Designing an antibody Fv against a PemK family protein

The target is a PemK family protein from Halobacteria: MTESEPAFDDLERGHIVLAPDPFKSDTDITRPWVVVNNEHHPFDAQQYVVMGLTTQTWYDARVPLNDDDYSHRQAPRDSSIVPHAVASLQPQLITDYVCRVRDEPLDLAVEMLLAYLR

The starting Fv, with its heavy (HC) and light (LC) chains each numbered sequentially, is: VH: EVQLVESGGGLVQPGGSLRLSCAASGFTFLSSHMNWVRQAPGKGLEWVGEIKSESKGYTTHYAESVKGRFTISRDDSKNSLYLQMNSLKTEDTAVYYCARTVSLDPDWPGLPGGFYPWGQGTTVTVSS VL: DIVMTQTPLSLSVTPGQPASISCKSSQSLVNDKGRTLLNWVLQKPGQSPQRLIYEASFLFSGVPDRFSGSGSGTDFTLKISRVEAEDVGVYYCMQHLTLRTFGQGTKLEIK

All structures and binding outcomes here are computed predictions, not measurements.

How does HC S53K + HC D105K compare with the starting design? HC S53 hydrogen-bonds to target D28, while HC D105 touches target I29, pairs backbones with T30 and forms a salt bridge with R31. The variant probably performs far worse. It has no reliable modelled placement, though lysine at HC 105 plausibly repels target R31.

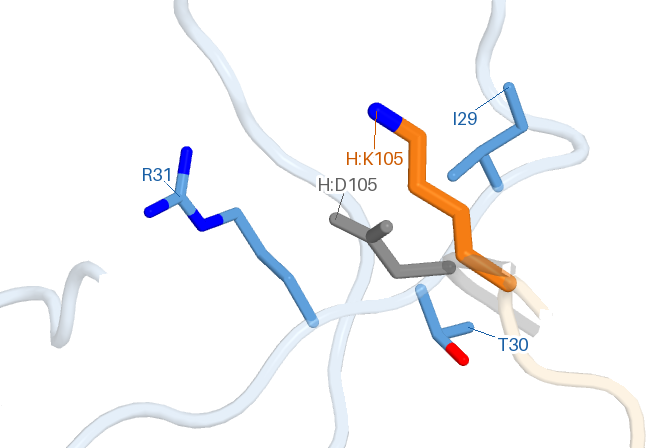
HC D105K beside target I29, T30 and R31, with the old side chain gray, the new one orange and target residues blue. The close-ups each come from a single predicted structure, whose polar contacts are dashed; the description keeps to bonds found in a majority of the models.

Is it true that HC S103R weakens binding? This CDR-H3 serine lies against target I29 and makes backbone hydrogen bonds with T30. True: predicted binding is much weaker. Arginine keeps those bonds and adds a salt bridge to target D26, but HC V102 loses target T30 and T95, and HC T28 loses a hydrogen bond to target Q92. Fitting the long side chain seems to disturb other contacts.

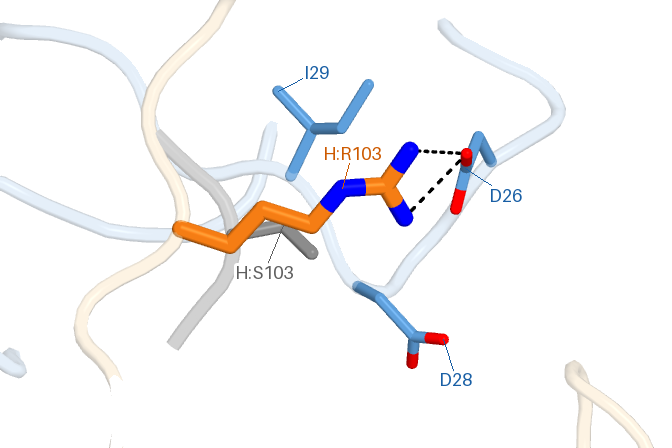
HC S103R with target D26, D28 and I29.

What does HC S103K + HC G110L do to affinity? The serine meets target I29 and T30, and the glycine has no steady partner. The pair sharply lowers predicted affinity. No dependable complex emerges; a long cation at HC 103 may again be the trouble, but losing glycine could also distort the loop.

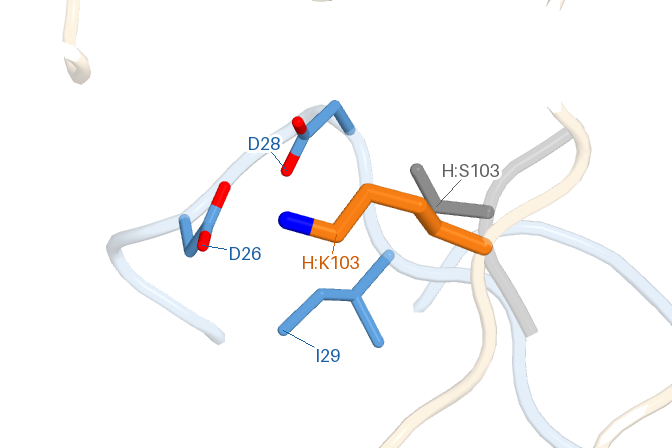
HC S103K with target D26, D28 and I29.

Would one expect weaker binding from HC L111V, which shortens a side chain resting on target L18 and P32? Yes, far weaker binding is expected. The Fv's placement becomes uncertain, perhaps because valine cannot reach this hydrophobic patch or its branching strains CDR-H3.

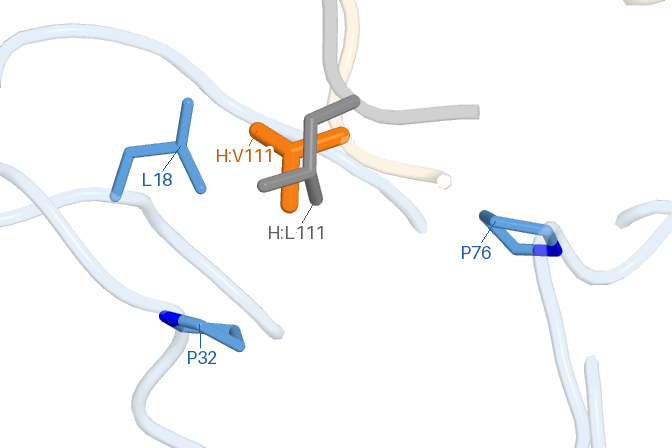
HC L111V with target L18, P32 and P76.

How does HC S53K fare alone, replacing the CDR-H2 serine bonded to target D28? It probably underperforms the starting design. Lysine forms a salt bridge with that aspartate, yet HC S31, V102 and P109 lose contact with target D28, T30 and R77, respectively. The extra length apparently costs more than the charge pair earns.

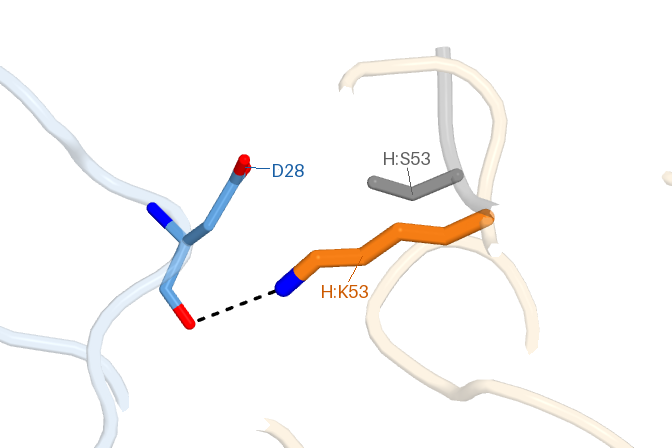
HC S53K with target D28.

Does HC S103T + HC W108N make a weaker binder? The serine adjoins target I29 and T30; the tryptophan covers target R31, P32, L53, T54, T55 and P76 and hydrogen-bonds to S79. It does, by a wide predicted margin. The model finds no convincing arrangement. Losing the broad ring is a likely cause, although this step cannot separate the two changes.

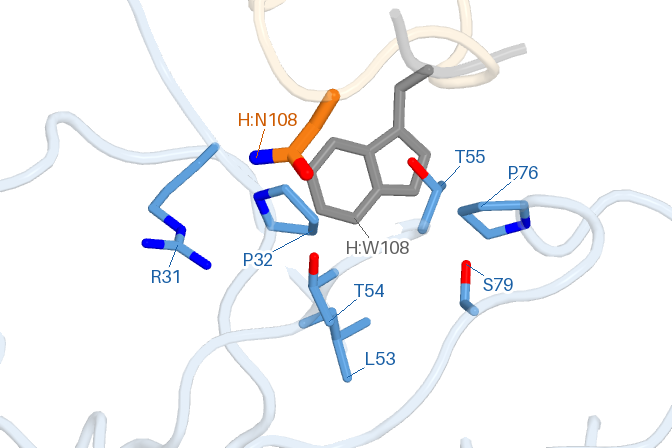
HC W108N with target R31, P32, L53, T54, T55, P76 and S79.

What happens to affinity with HC S31I, in CDR-H1, where serine touches target D28? Predicted affinity rises, and the change is kept. Isoleucine retains that contact and reaches target P20, suggesting that the proline ring offers useful nonpolar surface. Elsewhere, HC L111 gains target P76 and LC P64 gains target M1, while HC V102 loses target T30.

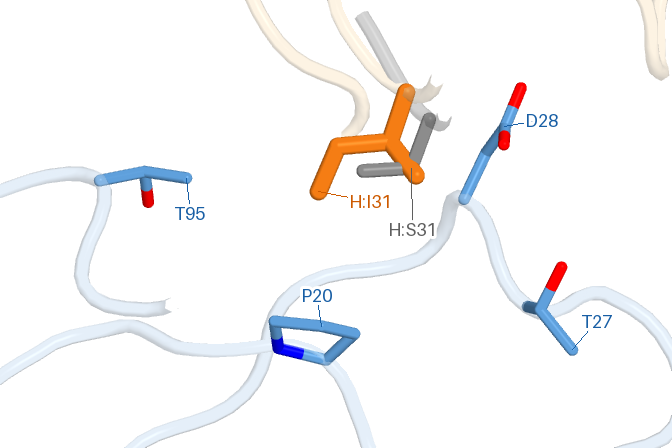
HC S31I with target P20, T27, D28 and T95.

Should HC D107E + HC W108F bind less well than the best design so far? There, the aspartate only grazes target T55, and the tryptophan rests on target P32, L53, T54 and T55. No, better binding is anticipated, and both changes carry forward. Phenylalanine holds the same patch and adds target R31, while glutamate still just brushes T55. A smaller ring may fit more easily, but either change could supply the gain.

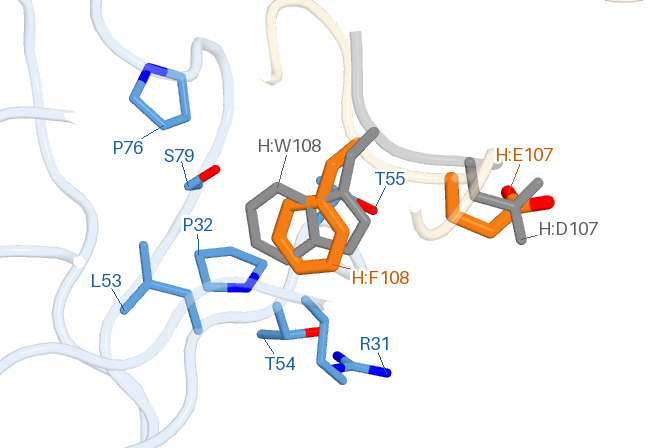
HC D107E + HC W108F with target R31, P32, L53, T54, T55, P76 and S79.

How does HC S53K + HC D105Y + HC P112K measure up? The serine bonds to target D28, the aspartate engages target I29, T30 and R31, and the proline sits on target L18 and V98. The variant probably falls far below the best design so far. Its contacts cannot be trusted, but it repeats an unfavorable lysine, removes a salt bridge and puts charge beside hydrophobic residues, all plausible costs.

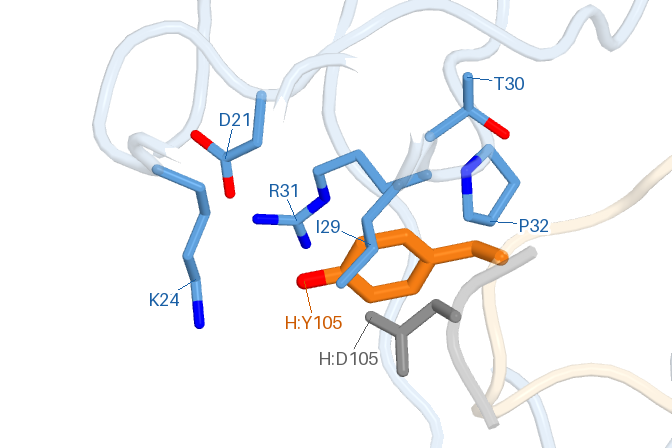
HC D105Y with target D21, K24, I29, T30, R31 and P32.

Is binding weakened by HC V102H, which replaces a valine touching target T95? It is, according to the prediction. Histidine reaches target L18 and D96 as well as T95, so the contacts alone do not explain the decline. A larger, more polar ring may be awkward to bury here.

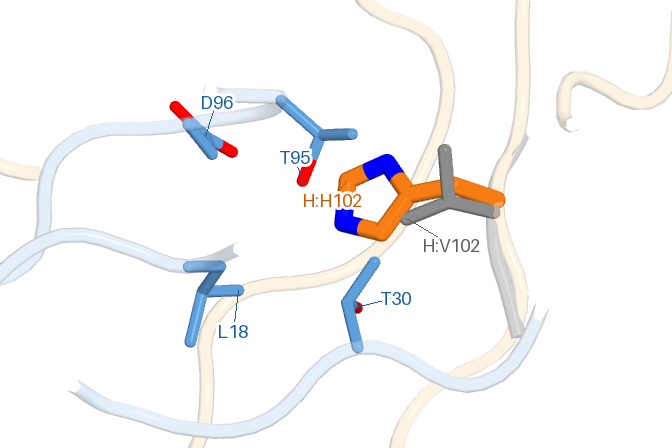
HC V102H with target L18, T30, T95 and D96.

Which way does HC G26E + HC V102Y + HC L104Y move affinity? The glycine skims target F8, the valine meets target T95, and the leucine lightly contacts target L18, I29 and T30. Computed affinity falls. HC Y104 settles against target L18 and T30 and hydrogen-bonds to D96, HC Y102 keeps target T95, and HC E26 finds no lasting partner. Meanwhile, HC V2 loses target F8 and HC T28 loses its bonds to target Q92, which may outweigh the gains.

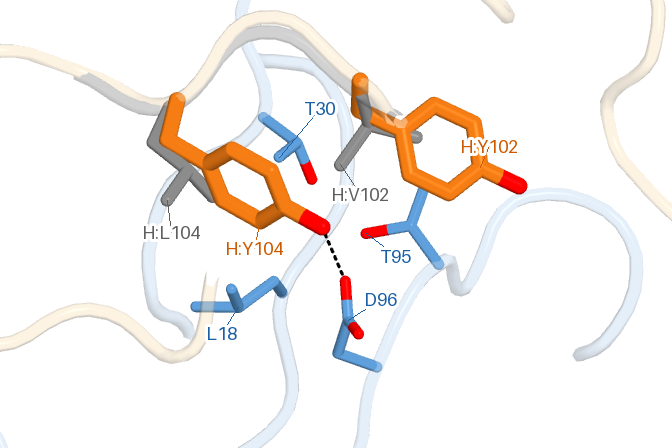
HC V102Y + HC L104Y with target L18, T30, T95 and D96.

Would one anticipate poorer binding from HC S53T, at the serine that hydrogen-bonds to target D28? No, comparable binding is anticipated, and serine stays. Threonine preserves the bond and adds packing against that aspartate, suggesting that either small hydroxyl side chain suits this spot.

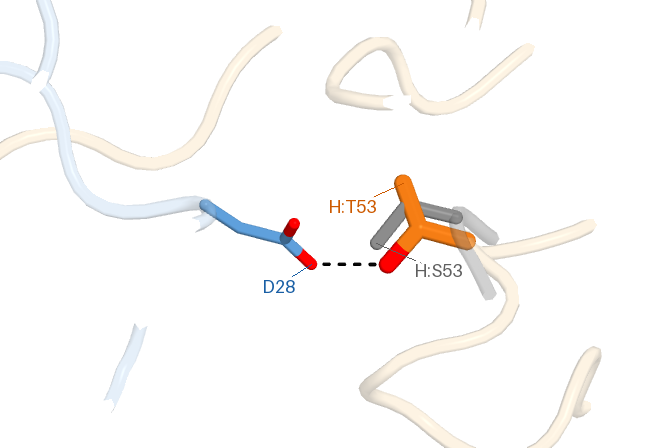
HC S53T with target D28.

How does HC F108L + HC P109N + LC S61Y compare with the best design so far? The phenylalanine covers target R31, P32, L53, T54 and T55, the proline grazes target P76 and R77, and the serine meets target E5 and Y97. The variant probably does worse. LC Y61 spreads across target E3 through P6, H72 and Y97, and HC N109 remains peripheral, but HC L108 gives up target R31 and L53. New contact at the edge may not repay the loss of the aromatic ring.

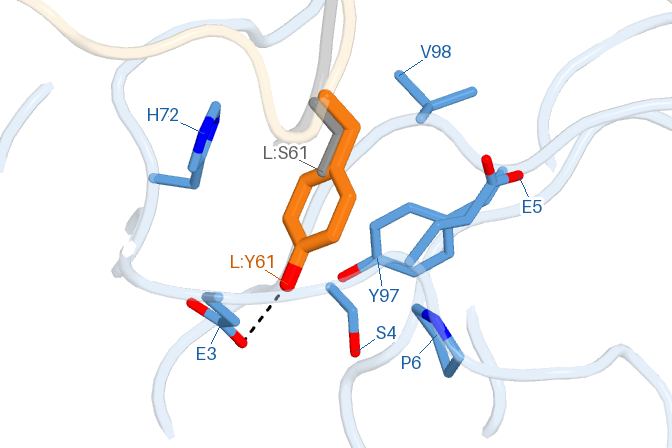
LC S61Y with target E3, S4, E5, P6, H72, Y97 and V98.

Is it true that HC P112L + LC A56G + LC H96N weakens binding? The proline lies on target L18 and V98, and neither LC residue contacts the target consistently. False: predicted binding strengthens, and all three changes are kept. HC L112 touches target L18 and D96, while the new LC residues still lack steady partners. Other contacts shift, with HC I31 gaining target T95 and HC L111 losing target L18. Leucine may reseat the loop, but indirect LC effects could also contribute.

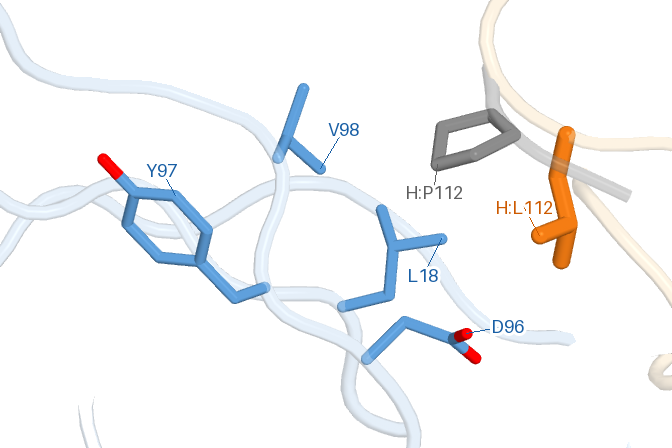
HC P112L with target L18, D96, Y97 and V98.

The best design overall carries HC S31I + HC D107E + HC W108F + HC P112L + LC A56G + LC H96N. It has a confidently modelled interface and is predicted to bind far better than the start. Its sequence is: VH: EVQLVESGGGLVQPGGSLRLSCAASGFTFLISHMNWVRQAPGKGLEWVGEIKSESKGYTTHYAESVKGRFTISRDDSKNSLYLQMNSLKTEDTAVYYCARTVSLDPEFPGLLGGFYPWGQGTTVTVSS VL: DIVMTQTPLSLSVTPGQPASISCKSSQSLVNDKGRTLLNWVLQKPGQSPQRLIYEGSFLFSGVPDRFSGSGSGTDFTLKISRVEAEDVGVYYCMQNLTLRTFGQGTKLEIK

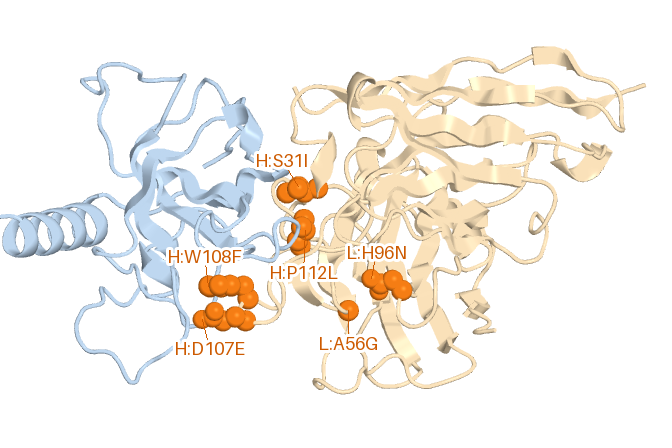
The final complex, with the target pale blue, the binder pale orange and side chains that differ from the start as orange spheres.

The predictions favor an interface carried by CDR-H3. They point to an aromatic ring at HC 108 over target P32 and L53 through T55, leucine at HC 111 against target P32, and a nonpolar residue at HC 112 beside target L18. HC S103 and D105 pair with the backbone of target T30, and in the final model the acidic HC D105 and E107 both form salt bridges with target R31. Around this core, the predictions favor isoleucine at HC 31 near target P20, a compact valine at HC 102, and serine or threonine at HC 53 for target D28.

They disfavor long cations at HC 53 and 103, even with acidic partners nearby, and shortening HC 111. Replacing the acid at HC 105 or the ring at HC 108 also looks risky, though that evidence comes only from combined changes. Added contacts are not enough to improve predicted binding, so each is best weighed against what it displaces.